Mutations in a nanobody against a VapC family toxin

The target is a type II toxin-antitoxin system VapC family toxin from Plasticicumulans sp.

Target sequence: MIVVDAGALAAVLFLEAGYEPTLARIGEAPLCAPTLLPYELTNIRIVKERRQPSLAAALALQFDAFLRLDIDYVTPFQPEVAALARRYAVTAYDAAYLWLALTRSLPLVTIDSRLHTAWQQATAPHPS

Starting nanobody, numbered sequentially: EVQLVESGGGLVQAGGSLRLSCVASGINVRDDTLAWYRQPPGNERDWVATITPDEIGYADSVKGRFTVSRDNAKNTLYLQMNSLEPEDTATYYCWDVDDVIWGQGTLVTVSS

Co-folded model of the target and the binder:
């Protein structure tokens, strides 16, 4: 099982340029995400439609594929999300993904450099 | 070096009480967001309780039965567990959310 953020999943679902490494990282793994993910995916779809209205039908089919995914959604505990957001200087939206990966001891798949850096810092071995 | 060491787990009869301790070193429990999580046998780690400098929260399944607290002088986090049920059987972990440090866990077994 892996935690996937909206940007990484969108890259694969909507076949964004350079998606292939992200698809390889996801593989056939079962997916886990905060309850925020569907709203973020919906927004990404709408932004793409506004930029290229001719893609609306293709985006709708790709979004239907997203709706069929069996994603394990988890409700984050907000005070812990807030602590992580402050600690790693990320948004609460990013910290929800970090929170889930840390509390379930799962790999995090993201293409967002700030979230990736926060995750590397949070999982780095502590010095002795 | 940041360390969290849980203790106080053991075997207890249903309806009984137990107090778990989590002794911290390398951090100040006063200022951090600290939590108790539990992992029932063969299941995922579940949230139990969180204490911040300003807030306390509990999972619905333990509300009214469990109390999280801290003793800043001893740099220790506590979980007072009352009215224990067999469903409370788990390994209990303390977590320093700010530093992303977990304790080793302490086993609580509640017999019917």
């Amino acid at each position: 099982m892996i935690v996937v953020d909206a940007g990484a999943l969108a890259a694969v679902l909507f076949l964004e340029a350079g998606y292939e490494p992200t698809l390889a990282r996801i593989g056939e793994a079962p997916l886990c995400a905060p309850t925020l993910l569907p709203y973020e995916l919906t927004n990404i779809r709408i932004v793409k439609e506004r930029r290229q209205p001719s893609l609306a039908a293709a985006l709708a089919l790709q979004f239907d594929a997203f709706l069929r995914l069996d994603i394990d959604y988890v409700t984050p505990f907000q005070p812990e999300v807030a602590a992580l957001a402050r600690r790693y200087a990320v948004t609460a939206y990013d910290a929800a993904y970090l929170w889930l990966a840390l509390t379930r001891s799962l790999p995090l798949v993201t293409i967002d450099s700030r979230l990736h850096t926060a995750w590397q810092q949070a999982t780095a071995p502590h010095p002795s | 070096e940041v360390q969290l060491v849980e203790s106080g787990g053991g075997l207890v009869q249903a309806g009984g009480s137990l107090r778990l301790s989590c002794v911290a070193s390398g951090i100040n429990v006063r200022d951090d967001t600290l939590a108790w999580y539990r992992q029932p046998p063969g299941n995922e780690r579940d949230w139990v309780a969180t204490i911040t400098p300003d807030e306390i929260g509990y999972a619905d399944s333990v509300k009214g039965r469990f109390t999280v607290s801290r003793d800043n002088a001893k740099n220790t986090l506590y979980l007072q567990m009352n009215s224990l049920e067999p469903e409370d059987t788990a390994t209990y972990y303390c977590w320093d959310v700010d530093d992303v440090i977990w304790g080793q866990g302490t086993l609580v077994t509640v017999s019917s």

Every structure and binding effect described here is computed rather than measured.

The first mutant combines Thr52Lys in CDR2 with Asp98Glu and Val100Ile in CDR3, and its predicted binding is greatly reduced. In the starting nanobody, Thr52 grazes target Pro79, Asp98 makes a backbone hydrogen bond with target Arg87, and Val100 rests against target Tyr88 and Leu102. The mutant cannot be placed reliably, and no single mutation can be blamed. The starting design remains the parent sequence, the best so far and the basis of the next mutant.

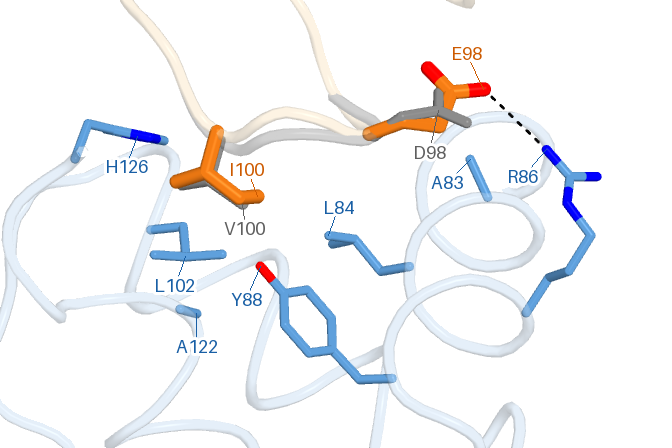
Val100Ile and Asp98Glu near target Ala83, Tyr88 and Leu102, with old side chains gray, new ones orange and target residues blue. These views use one predicted model apiece and draw its polar contacts as dashes; the description keeps to bonds found in a majority of the models.

Gly57Val in CDR2, together with Asp99Gly and Val100Pro in CDR3, sharply reduces predicted binding. Gly57 only brushes target Phe77, as Asp99 does target Arg87 and His126. A flexible glycine beside a rigid proline may reshape the loop that presents Val100, although there is no dependable complex to confirm this.

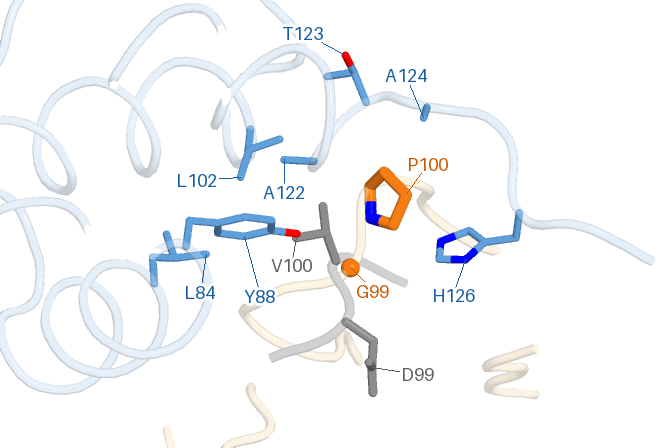
Val100Pro and Asp99Gly with target Tyr88, Leu102 and His126.

With Trp95Tyr, Asp99Tyr and Ile101His, all in CDR3, predicted binding is much reduced. In the parent sequence, Trp95 spans target Glu80, Trp99, Leu102 and Thr103, while Ile101 lies against target His126. A smaller ring at position 95 might cover less of this surface, but the mutations are confounded and their contacts uncertain.

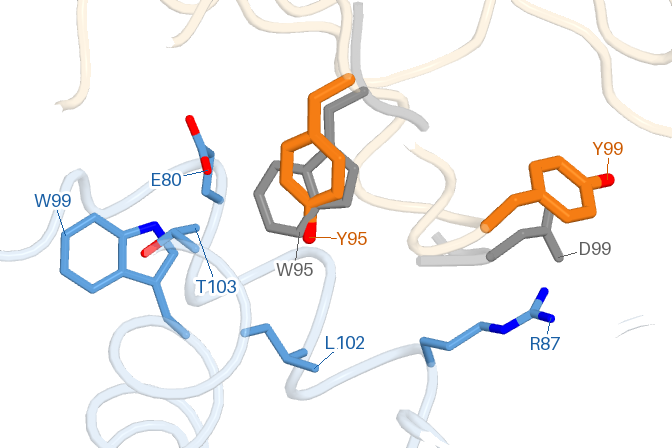
Trp95Tyr and Asp99Tyr with target Glu80, Arg87, Trp99, Leu102 and Thr103.

Thr50Leu alone greatly reduces predicted binding. This CDR2 threonine touches target Phe77 and Glu80 and hydrogen bonds to the latter. The mutant has no reliable placement, plausibly because leucine adds bulk while removing a hydroxyl suited to the acidic neighbor.

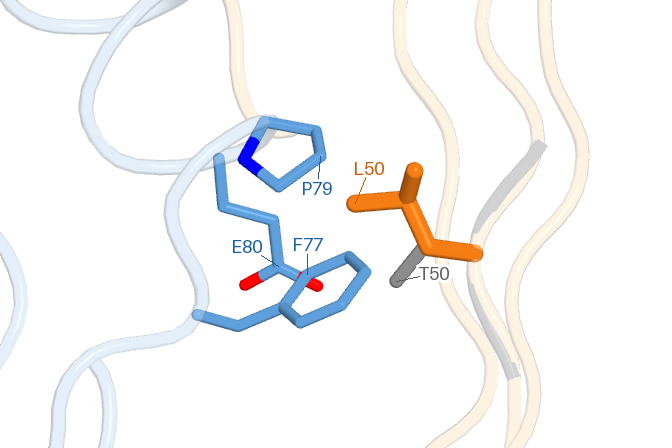
Thr50Leu beside target Phe77, Pro79 and Glu80.

When Asp98Glu is made by itself, predicted binding is improved. The backbone hydrogen bond with target Arg87 gives way to packing against target Ala83. Glutamate keeps the negative charge and adds a methylene, which may help it reach the target helix. Glu98 enters the parent sequence.

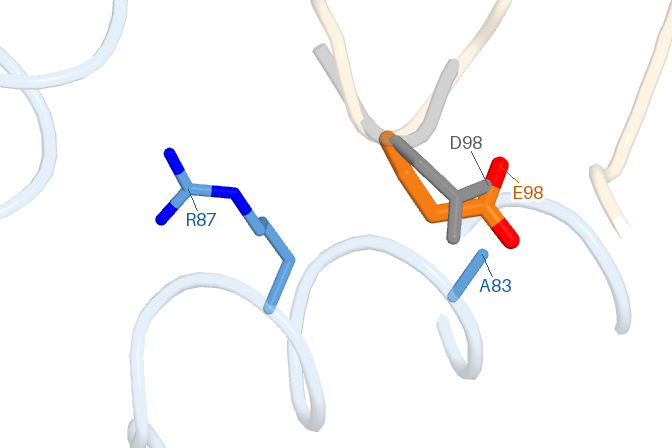
Asp98Glu beside target Ala83 and Arg87.

Predicted binding is strongly reduced by Gly57Trp. The largest side chain replaces a glycine that scarcely meets target Phe77, and no trustworthy complex results. The contacts do not explain the loss.

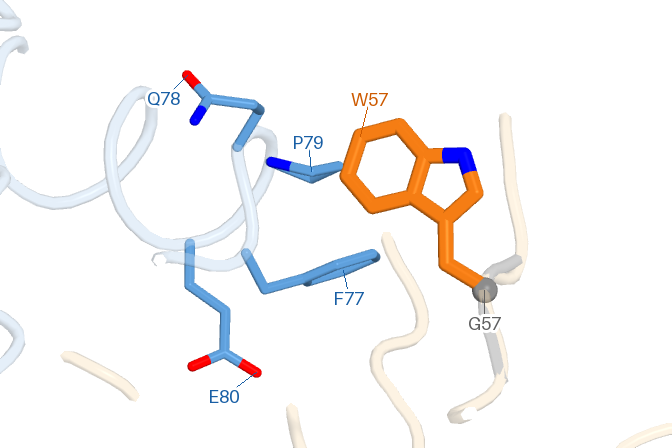
Gly57Trp with target Phe77, Gln78, Pro79 and Glu80.

The CDR1 mutation Thr33Met reduces predicted binding. Threonine touches only target Ala83, whereas methionine also reaches Pro79 and Glu80. Elsewhere, binder Glu1 gains contact with target Ser128, and binder Arg45 a hydrogen bond to target Ser105. However, target Trp99 loses both its hydrogen bond with binder Tyr37 and its packing with binder Trp95, and binder Glu55 leaves target Pro79. These losses appear to outweigh the gains in this background.

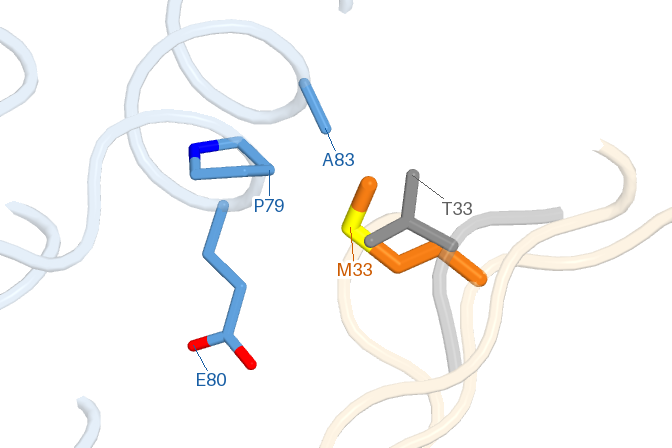
Thr33Met beside target Pro79, Glu80 and Ala83.

For Val100Thr, predicted binding is greatly reduced. Threonine is close to valine in shape, but would offer a hydroxyl in place of a methyl to target Tyr88 and Leu102. Although its contacts are uncertain, so large an effect from so small a change suggests that this patch needs a nonpolar partner.

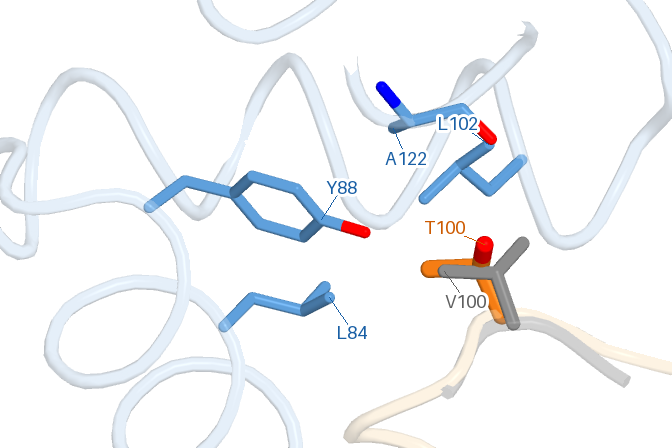
Val100Thr among target Leu84, Tyr88, Leu102 and Ala122.

Combining Thr50Ile, Trp95Asn and Ile101Leu severely reduces predicted binding. The binder gives up a hydroxyl at target Glu80 and a broad ring over target Leu102 and Thr103, and changes its branching beside target His126. Any of these could account for the lack of a credible complex.

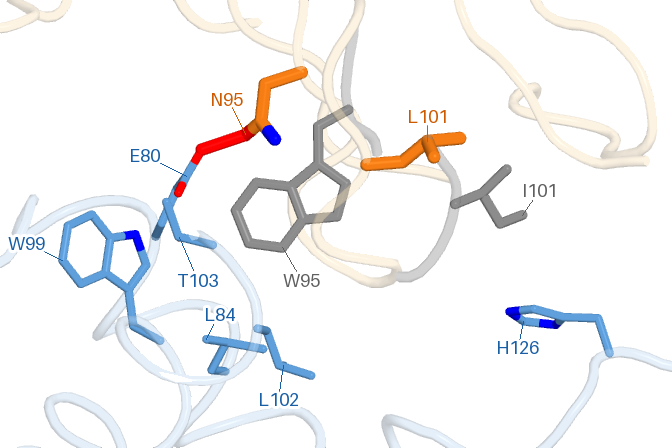
Trp95Asn and Ile101Leu with target Glu80, Trp99, Leu102, Thr103 and His126.

The Gly57Arg mutant shows reduced predicted binding. Arginine lies against target Phe77, which glycine hardly reaches, but binder Glu55 loses its contact with target Pro79. Covering Phe77 with a flexible, charged side chain is apparently not enough to help.

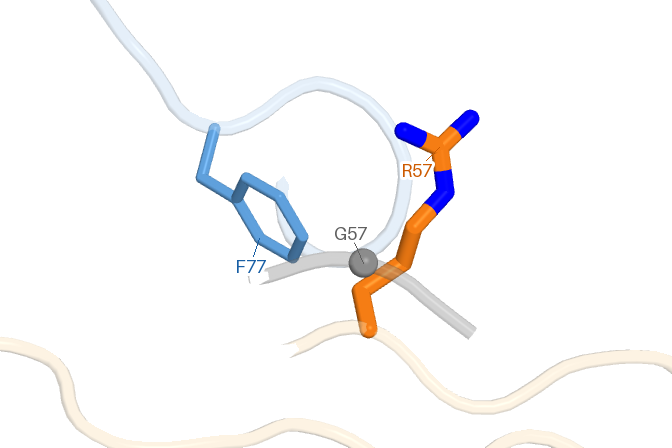
Gly57Arg beside target Phe77.

Thr33Asp, Thr50Ile and Glu55Asp together leave predicted binding much reduced. In the parent sequence, Thr33 meets target Ala83, Thr50 bonds to target Glu80, and Glu55 in CDR2 touches target Pro79. The mutant's position is unresolved, but an added carboxylate near target Glu80, a missing hydroxyl and a shorter reach could each contribute.

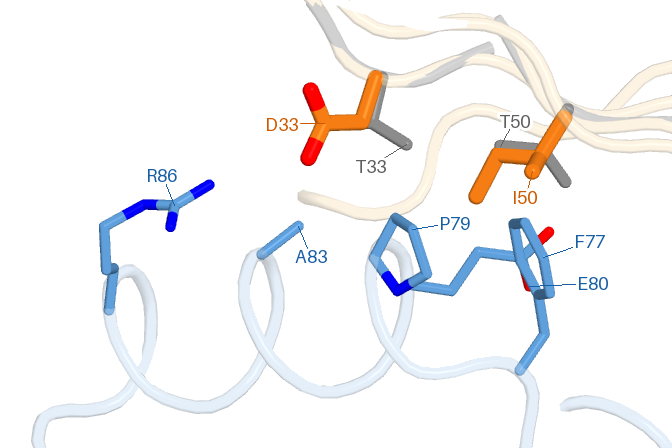
Thr50Ile and Thr33Asp with target Phe77, Pro79, Glu80 and Ala83.

A mutant carrying Thr50Gln, Gly57Tyr and Ile101Leu has greatly reduced predicted binding. Two residues beside target Phe77 grow at once, and the partner of target His126 changes shape. Glutamine can form hydrogen bonds but may be too long to replace threonine at target Glu80, an idea that stays tentative with three mutations and no reliable structure.

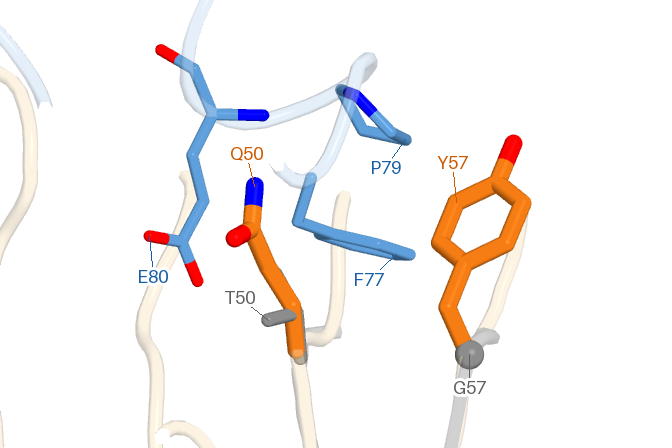
Thr50Gln and Gly57Tyr with target Phe77, Pro79 and Glu80.

With Asn28Asp, Gly57Trp and Asp99Asn, predicted binding is improved. Trp57 now covers target Phe77 and Pro79, two rings well suited to an aromatic partner, while binder Glu55 loses its hold on that proline. Asn99 makes a backbone hydrogen bond with target His126, which aspartate only skims. Position 28, in CDR1, has no persistent target contact before or after. Since Gly57Trp alone is harmful, its effect evidently depends on its companions. All three mutations pass into the parent sequence.

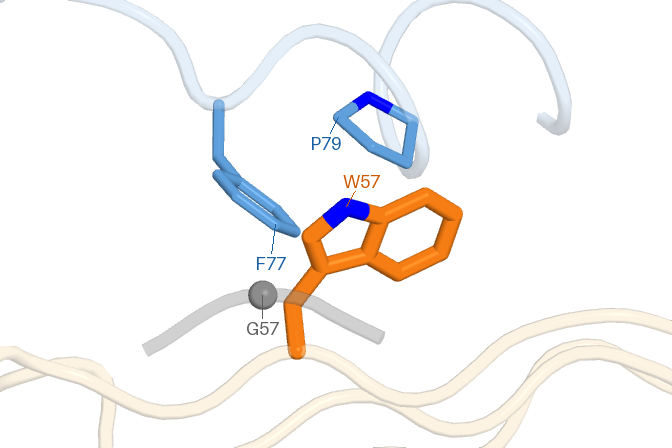
Gly57Trp beside target Phe77 and Pro79.

The reversion Asn99Asp greatly reduces predicted binding. It replaces the residue bonded to target His126, and the binder no longer has a well-defined placement. This isolates Asn99 as important here, and both mutants pairing Trp57 with Asp99 fare badly. Because the bond involves backbone, the neutral amide may act indirectly, perhaps by easing repulsion with neighboring binder Glu98 and settling the loop.

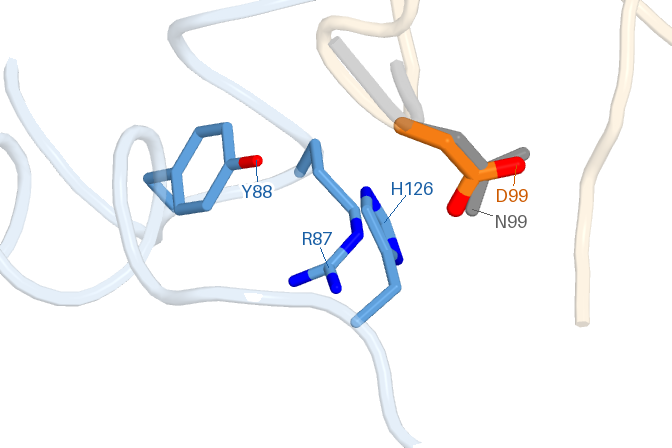
Asn99Asp near target Arg87, Tyr88 and His126.

Thr33Met, made in the present parent sequence, greatly improves predicted binding. As before, methionine extends the contact from target Ala83 to Pro79 and Glu80, and binder Arg45 gains a hydrogen bond to target Ser105. This time nothing is lost elsewhere, which probably allows the long, flexible, nonpolar side chain to pay off. Met33 is carried forward.

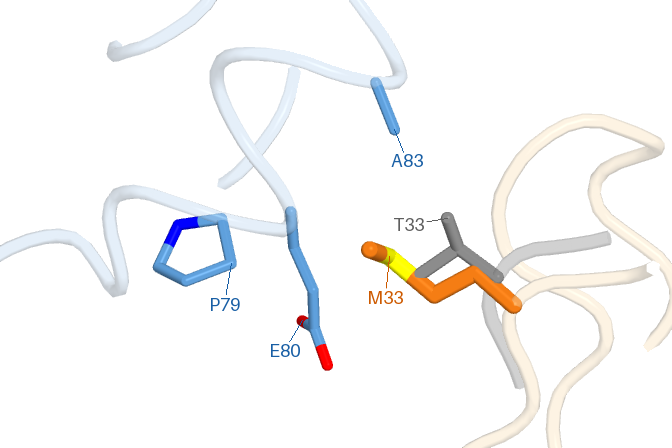
Thr33Met with target Pro79, Glu80 and Ala83.

Predicted binding is sharply reduced by Met33Ile, Val97Tyr and Val100Thr together. In the parent sequence, Val97 in CDR3 sits against target Glu80 and Leu84, while Val100 meets target Tyr88, Leu102 and Ala122 and makes a backbone hydrogen bond with His126. The new contacts cannot be assigned. Val100Thr is harmful alone in an earlier background, and a shorter residue at 33 or a bulky ring at 97 may add to the cost.

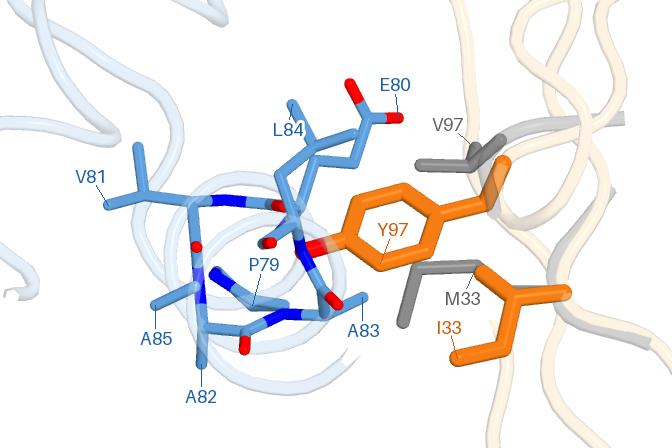
Val97Tyr and Met33Ile with target Pro79, Glu80, Ala83 and Leu84.

The best design overall carries Asn28Asp, Thr33Met, Gly57Trp, Asp98Glu and Asp99Asn. Its interface is modelled with confidence, and its predicted binding is greatly improved over the start.

Final sequence: EVQLVESGGGLVQAGGSLRLSCVASGIDVRDDMLAWYRQPPGNERDWVATITPDEIWYADSVKGRFTVSRDNAKNTLYLQMNSLEPEDTATYYCWDVENVIWGQGTLVTVSS

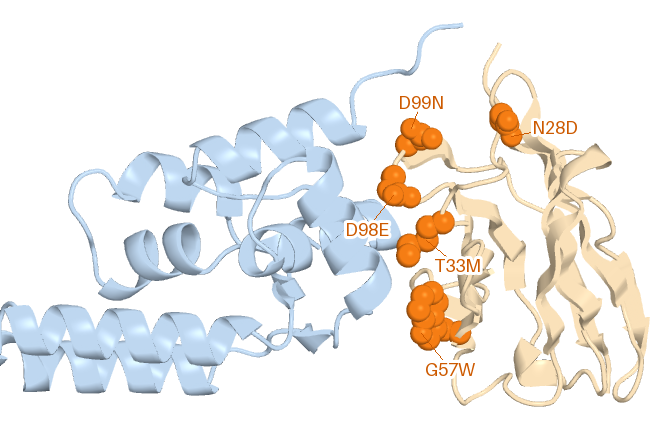
The whole final complex, with the target pale blue, the binder pale orange and side chains that differ from the start as orange spheres.

The predictions favor a binder that surrounds target Glu80 with hydrogen bonds from Thr50 and framework Tyr37, and with packing from Met33, Trp95 and Val97. They favor a small nonpolar residue, Val100, against target Tyr88 and Leu102, a glutamate at 98 reaching target Ala83 and Arg87, and neutral Asn99 with Ile101 at target His126. Aromatic residues complete the surface, with Trp57 and framework Trp47 on target Phe77 and framework Trp102 on target Thr103.

They disfavor a polar side chain at binder position 100, a return to aspartate at 99, and larger replacements for Thr50. Trp95 seems best retained, although it is changed only alongside other mutations. Trp57 and Met33 are conditional choices, favored only in the background that includes Asp28 and Asn99, so a mutation rejected once can merit another test after the parent sequence changes.